User: What surface of adenosylmethionine decarboxylase, from Bacteroidales, does this nanobody cover?

Target: MKHRFKGSHILAEFYGISNTNDDKDSLKLCLENCCEQARLTLMKFDHVVFPNGGYTAFALLAESHISIHTYPEYRSIFLDVFTCGDADTMKIIDLLSDYYQPEEKQIKVIERGNDNLNMQ

Starting nanobody: DVQLQASGGGSVQAGGSLRLSCVASQNISRMRIMGWYRQVPGSQRERVALIYKTRSYLAGSVEGRFTISRDNAKNSIYLQMNNLKPEDSAVYYCRAIGRGDYWGQGTQVTVSS

This is the structural model for those sequences.
């Protein structure tokens, strides 16, 4: 696999989630499954819970990241997934959709970087 | 609404085995995550095992001795407990997380030396 300064960034919102509550080990099992299916390596995971039960979670991957911000009062979450190279970024979104089971999704895909070393 | 029925507890001598069962009233393939927790009187409920898809988590104190599994056709999860120790004595609760957060009523496990 060629090492490239190029990646795909998916910005997503999930709406209409009946239950945004998780514990750290449950979410980590989900993220480990996501990484296995997308052939990525989970390096670190951490998670901060707020008084309203919402949380912010961050998964540091070998060449990538996943971030999750939950808003229980809106039954909604923000997701950022960035992967370098040929990783199947949309697969991660599909797996997280299966996990949270939202009623609606909004998805934007942004291509990043340029692997042409001779570019002016 | 989902009902969880835990069973399979009992008394056993140290070194023995038990298999706990948890039957759900609805299709467990729709559950995000399922697992087993245990509680000794006067203590907080502690996580023992979780299962998500083909992946499982086991607490360090039971790793290598306990196995969690699921059978979607029977709407059940299981906890196989081998080489039981007196410190495994507790009430065991099954839990499912999906569109809601559901708990079973528990089943007592008592391990005597």
């Amino acid at each position: 696999m060629k090492h490239r300064f190029k990646g795909s960034h998916i910005l997503a919102e999930f709406y209409g989630i009946s239950n945004t509550n998780d514990d750290k080990d449950s979410l980590k099992l989900c993220l480990e499954n996501c990484c296995e299916q997308a052939r990525l390596t989970l390096m670190k995971f951490d998670h901060v819970v707020f008084p309203n039960g919402g949380y912010t979670a961050f998964a540091l991957l070998a060449e990538s990241h996943i971030s999750i911000h939950t808003y229980p009062e809106y039954r909604s979450i923000f997701l950022d997934v960035f992967t370098c190279g040929d990783a199947d970024t949309m697969k991660i979104i599909d797996l997280l959709s299966d996990y949270y089971q939202p009623e609606e999704k909004q998805i934007k895909v942004i291509e990043r970087g340029n692997d042409n070393l001779n570019m002016q | 609404d989902v009902q969880l029925q835990a069973s399979g507890g009992g008394s056993v001598q140290a070194g023995g085995s038990l298999r706990l069962s948890c039957v759900a009233s609805q299709n467990i393939s729709r559950m995000r995550i399922m697992g087993w927790y245990r509680q000794v009187p006067g203590s907080q409920r502690e996580r023992v095992a979780l299962i998500y898809k083909t992946r499982s988590y086991l607490a360090g104190s039971v790793e290598g001795r306990f196995t969690i599994s699921r059978d979607n056709a029977k709407n059940s999860i299981y906890l196989q407990m081998n080489n039981l120790k007196p410190e495994d004595s507790a009430v065991y609760y099954c839990r499912a997380i999906g569109r809601g957060d559901y708990w079973g009523q528990g089943t007592q496990v008592t391990v005597s030396s």

Reply: It covers a helical face running from the target's Asp25 to Glu36, the helix bearing Asp98 and Tyr99, and loop residues including Asn19 and Asp23. Numbering is sequential along each chain, without an antibody scheme. Every structure and binding change here is computed, not measured.

User: If a candidate with S56N and R99K were built, would it be predicted to beat the starting design?

Reply: Probably not; they'd be even. The binder's position 56, in CDR2, only grazes the target's Leu29 either way. In CDR3, Lys99 brushes the target's Ser18 and Asn19 as arginine does, but no longer Gln101. Neither edit is kept.

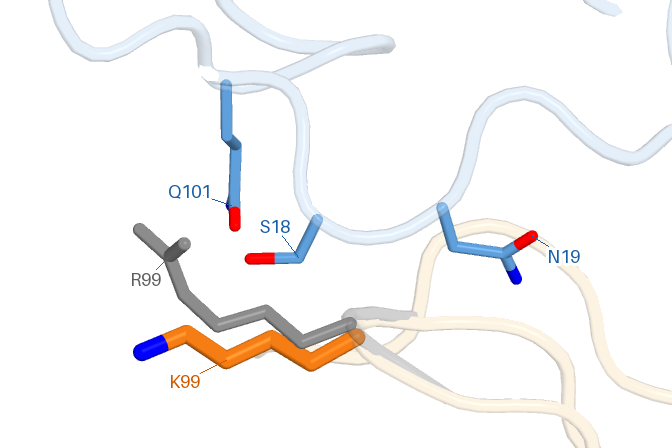
R99K near the target's Ser18, Asn19 and Gln101, with the old side chain gray, the new one orange and target residues blue. In every panel, a dashed line is a polar contact in that particular model; only those that persist from model to model count as bonds in the text.

User: Is Y52K with S56K a predicted improvement?

Reply: No, it's a large step backward. The binder's Tyr52, in CDR2, rests against the target's Leu29, Cys30, Asn33 and Tyr99, and this candidate has no reliable pose. Lysine may suit that largely nonpolar patch poorly, though both edits change together.

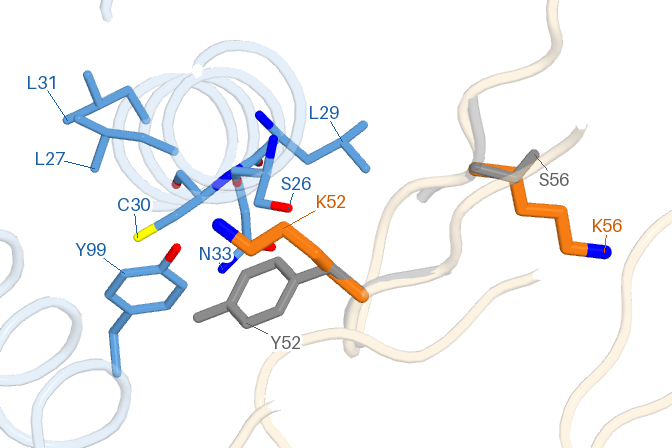
Y52K and S56K, laid onto the earlier pose, near the target's Leu29, Cys30, Asn33 and Tyr99.

User: Could you check whether Y57K gives the target a stronger predicted partner?

Reply: Yes, a stronger one. The binder's Tyr57, in CDR2, lies against the target's Asp25 and Leu29, while lysine keeps only Asp25. A positive charge beside that carboxylate plausibly outweighs the lost packing. This candidate becomes the working design.

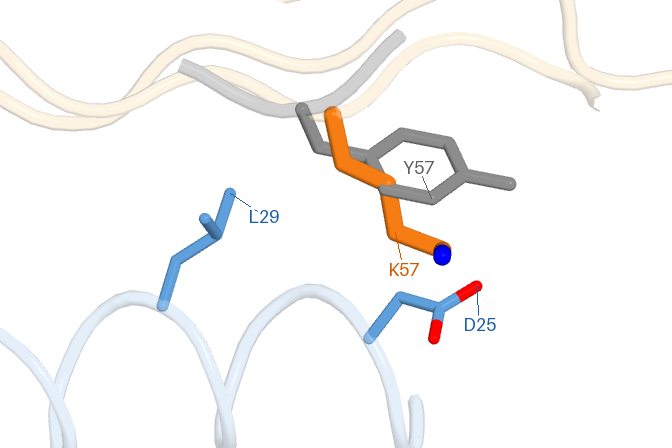
Y57K with the target's Asp25 and Leu29.

User: True or false: M31F would outperform the working design in predicted binding.

Reply: False, the two would tie. Neither side chain at this CDR1 position touches the target consistently. A hydrogen bond appears between the binder's Asp101 and the target's Asn21, without evident benefit, and the edit is set aside.

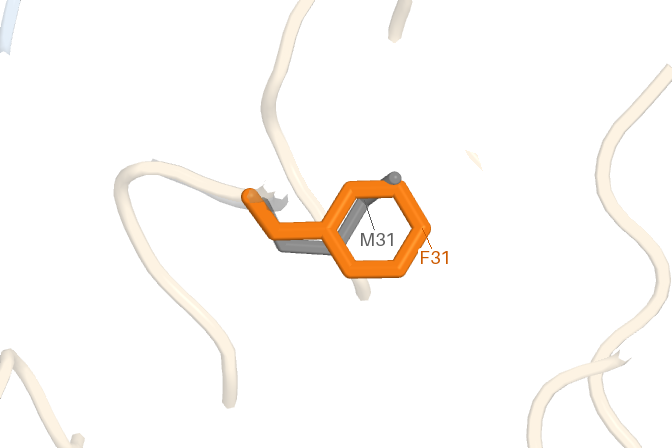
M31F, with no target residue close enough to draw.

User: Does Y52D with S56R improve the modelled fit?

Reply: No, predicted binding worsens sharply. The binder's Asp52 retains only the target's Leu29, and Arg56 makes no lasting contact. Other contacts shift, with the binder's Arg95 replacing Arg47 at the target's Asp23. A short, charged side chain probably cannot cover the ring's patch.

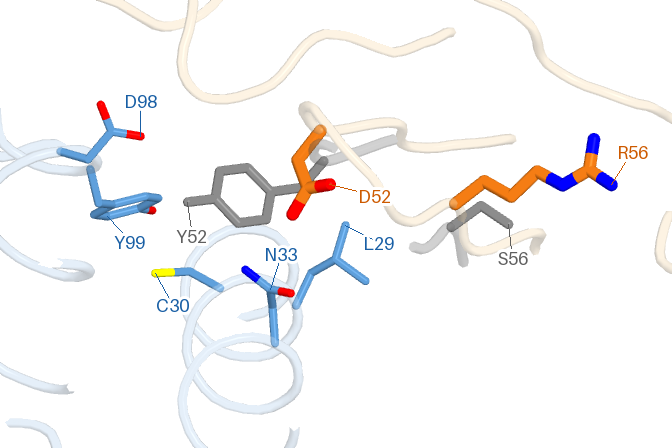
Y52D and S56R near the target's Leu29, Cys30, Asn33 and Tyr99.

User: Would Y52G with G98P be expected to beat the working design?

Reply: Probably not; it would fall far short, with no dependable pose. Glycine removes the binder's ring at 52, while proline stiffens CDR3 and removes a backbone NH near the target's Asn19. Either could contribute.

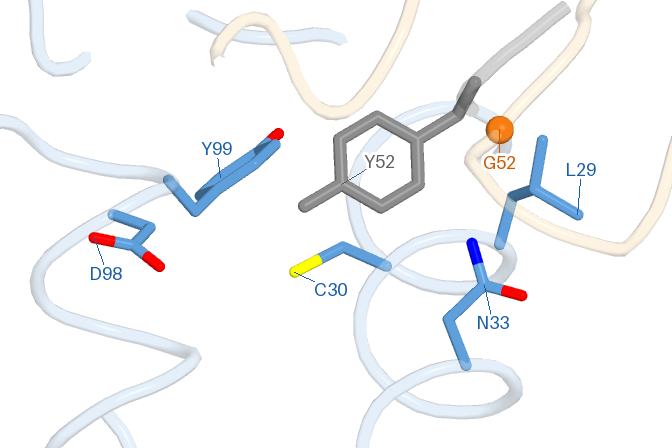
Y52G near the target's Leu29, Cys30, Asn33 and Tyr99.

User: Is L50H with Y52S an improvement in predicted binding?

Reply: No, it's a big step back, and no convincing pose emerges. The binder's Leu50, in CDR2, ordinarily sits against the target's Asp25 and Leu29. Both edits put more polar groups beside Leu29, which may undo a shared hydrophobic contact.

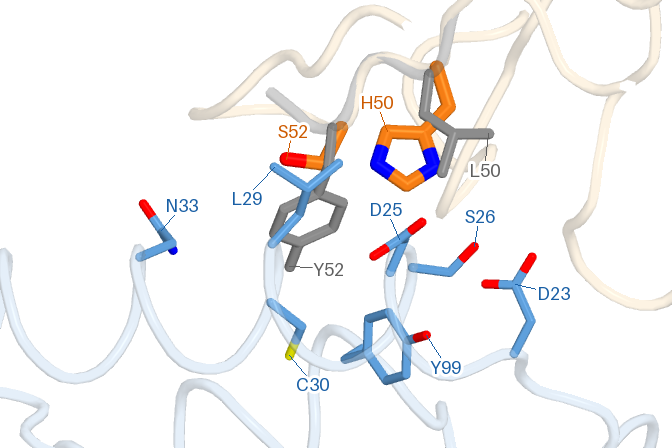
L50H and Y52S, laid onto the earlier pose, near the target's Asp25, Leu29, Cys30 and Tyr99.

User: Does Y52R with R55G give the target a stronger predicted partner?

Reply: No, a much weaker one, whose placement is uncertain. Besides the ring, it loses the binder's Arg55, a CDR2 residue that lies along the target's Glu32 and Asn33 and forms salt bridges with Glu32 and Glu36. The two losses cannot be weighed separately.

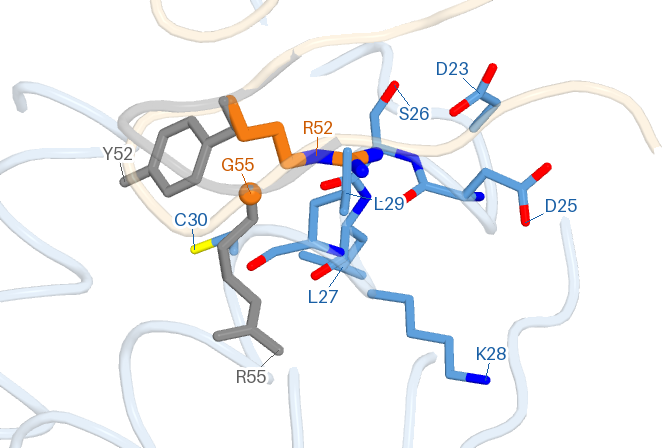
Y52R and R55G, laid onto the earlier pose, near the target's Asp25, Ser26, Leu29 and Cys30.

User: True or false: Y52F is predicted to outperform the working design.

Reply: False, it would underperform. Phenylalanine meets the same target residues as tyrosine: Leu29, Cys30, Asn33 and Tyr99. The missing hydroxyl therefore seems to matter, although the contacts don't show why.

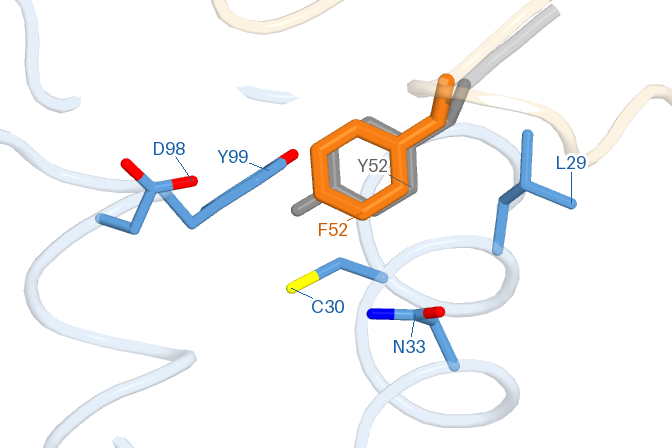
Y52F with the target's Leu29, Cys30, Asn33 and Tyr99.

User: Does I33Y with L50N improve modelled complementarity?

Reply: No, predicted binding gets much worse. The binder's Tyr33, in CDR1, touches the target's Ser26 as isoleucine does, while Asn50 keeps Leu29 but loses Asp25. The binder's Lys57 also leaves Asp25 and nears the target's like-charged Lys28. Added bulk or lost hydrophobicity could be shifting the interface.

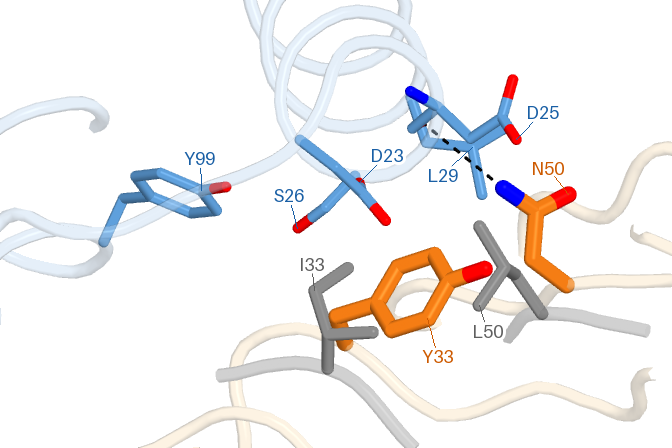
I33Y and L50N near the target's Asp25, Ser26 and Leu29.

User: If Y52W were built, would it be expected to beat the working design?

Reply: Probably not; it would trail by a wide margin. Tryptophan keeps the target's Cys30, Asn33 and Tyr99 but loses Leu29. The binder's Leu50 also loses Leu29, Arg55 its bridge to Glu32, and Lys57 its hold on Asp25. The larger ring appears to unseat its neighbors.

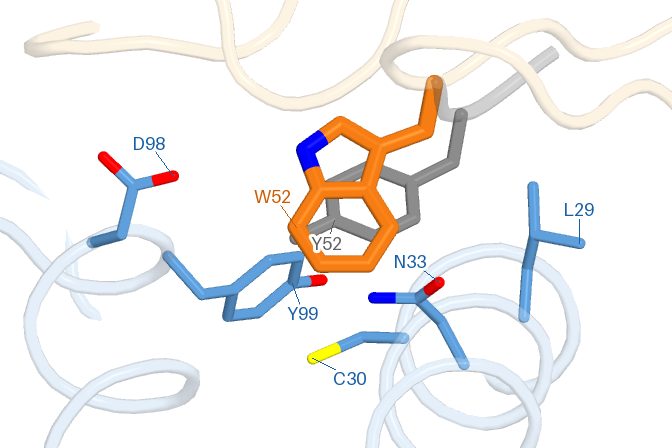
Y52W with the target's Leu29, Cys30, Asn33 and Tyr99.

User: Is I97Q with R99K a predicted improvement?

Reply: Yes, an improvement. In CDR3, the binder's Ile97 skims the target's Asn19, whereas Gln97 skims Ser26. Lys99 stays against the target's Ser18 without the hydrogen bond that arginine makes in the working design. Elsewhere, the binder's Ile33 gains the target's Tyr99, and Lys53 gains Asn33. The benefit may be indirect, and neither edit can claim it alone. Both join the working design.

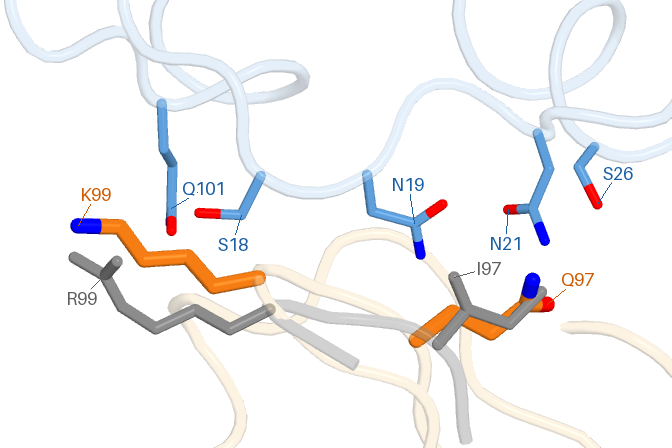
I97Q and R99K near the target's Ser18, Asn19, Ser26 and Gln101.

User: Could you check whether I33S makes a stronger predicted partner?

Reply: No, an equivalent one. The binder's Ile33 leans on the target's Ser26 and Tyr99, while serine hydrogen-bonds to Ser26. The polar bond and small shifts nearby may offset the lost packing. The working design stays as it is.

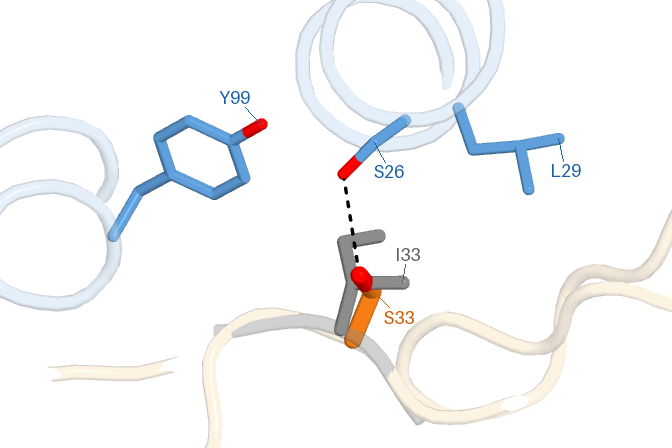
I33S with the target's Ser26, Leu29 and Tyr99.

User: True or false: R32Y with Y52L would come out ahead in predicted binding.

Reply: False, it would fall well behind, with no trustworthy pose. The binder's Arg32, in CDR1, bridges to the target's Asp22, hydrogen-bonds to the backbone of Asn19 and Tyr99, and lies against Tyr99 and Tyr100. Tyrosine lacks its charge, and leucine at 52 lacks a ring, so either edit could be responsible.

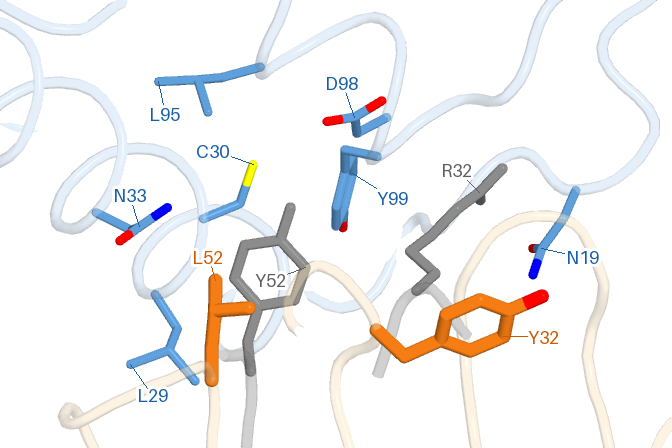
R32Y and Y52L near the target's Asn19, Leu29, Asn33 and Tyr99.

User: Does M31F with I33D improve the modelled fit?

Reply: Yes, predicted binding improves. The binder's Phe31 makes no steady contact, while Asp33 trades packing for a hydrogen bond to the target's Ser26, despite sitting near the like-charged Asp23. The binder's Leu50 gains Ser26, Arg55 gains Leu29, and the Gly98 backbone bonds to Asn19, though Arg32 loses its Asp22 salt bridge and its bond to Tyr99.

M31F alone ties on an earlier design, which hints at the aspartate. Yet serine makes the same Ser26 bond without a gain, so that bond is not a full explanation. Both edits enter the working design.

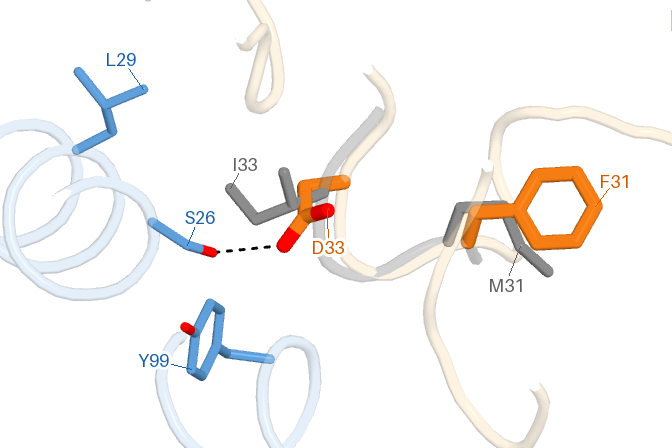
M31F and I33D, with the target's Ser26, Leu29 and Tyr99.

User: Would S56T be expected to beat the working design?

Reply: Probably not; they'd be level. Threonine, like serine, only just reaches the target's Leu29. The binder's Lys57 loses a salt bridge to the target's Asp25, with no clear cost. The edit is not kept.

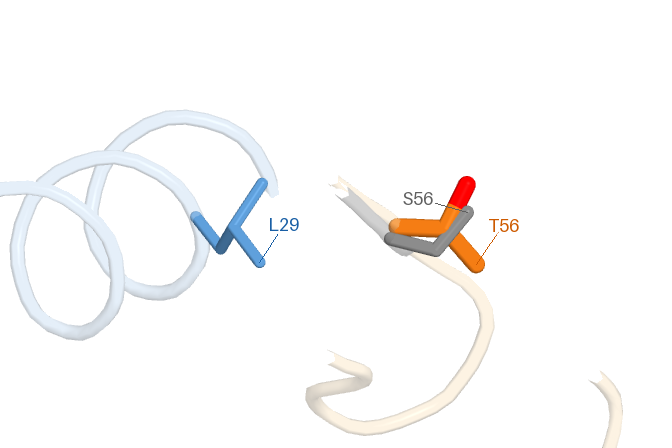
S56T beside the target's Leu29.

User: Which design is best overall?

Reply: The one carrying M31F, I33D, Y57K, I97Q and R99K, which is predicted to bind far better than the start and has a confidently modelled interface.

Final nanobody: DVQLQASGGGSVQAGGSLRLSCVASQNISRFRDMGWYRQVPGSQRERVALIYKTRSKLAGSVEGRFTISRDNAKNSIYLQMNNLKPEDSAVYYCRAQGKGDYWGQGTQVTVSS

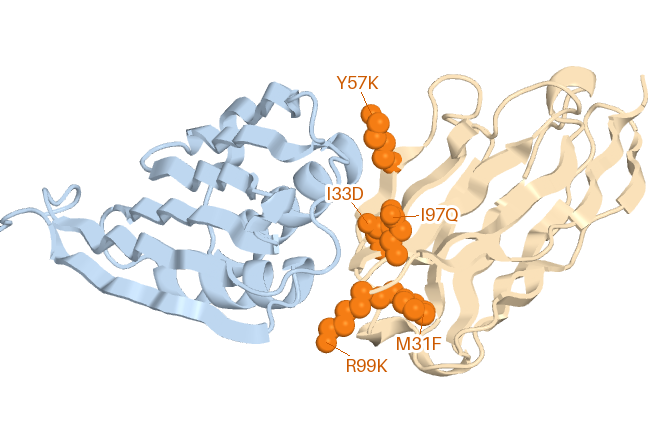
The whole final complex, with the target pale blue, the binder pale orange and side chains that differ from the start as orange spheres.

User: What does this target want from a binder?

Reply: The predictions favor tyrosine at the binder's position 52, covering the target's Leu29, Cys30, Asn33 and Tyr99. Even phenylalanine and tryptophan fall short there. Leu50 packs alongside it, and although it is never edited alone, both candidates with a polar replacement fare badly.

Around that core, the favored design meets the target's acids with positive side chains: framework Arg47 at Asp23 and Asp25, Lys53 at Asp98, Arg55 at Glu32 and Glu36, and Lys57 at Asp25. Only the last is supported by a single edit. The binder's Arg32 rests on the target's Tyr99, and the Gly98 backbone bonds to Asn19. The binder's position 33 accepts a small hydrogen-bonding side chain facing Ser26, while 31 and 56 contribute little direct contact.

Above all, the predictions advise against replacing Tyr52, and more tentatively against making position 50 polar or removing the arginines at 32 and 55.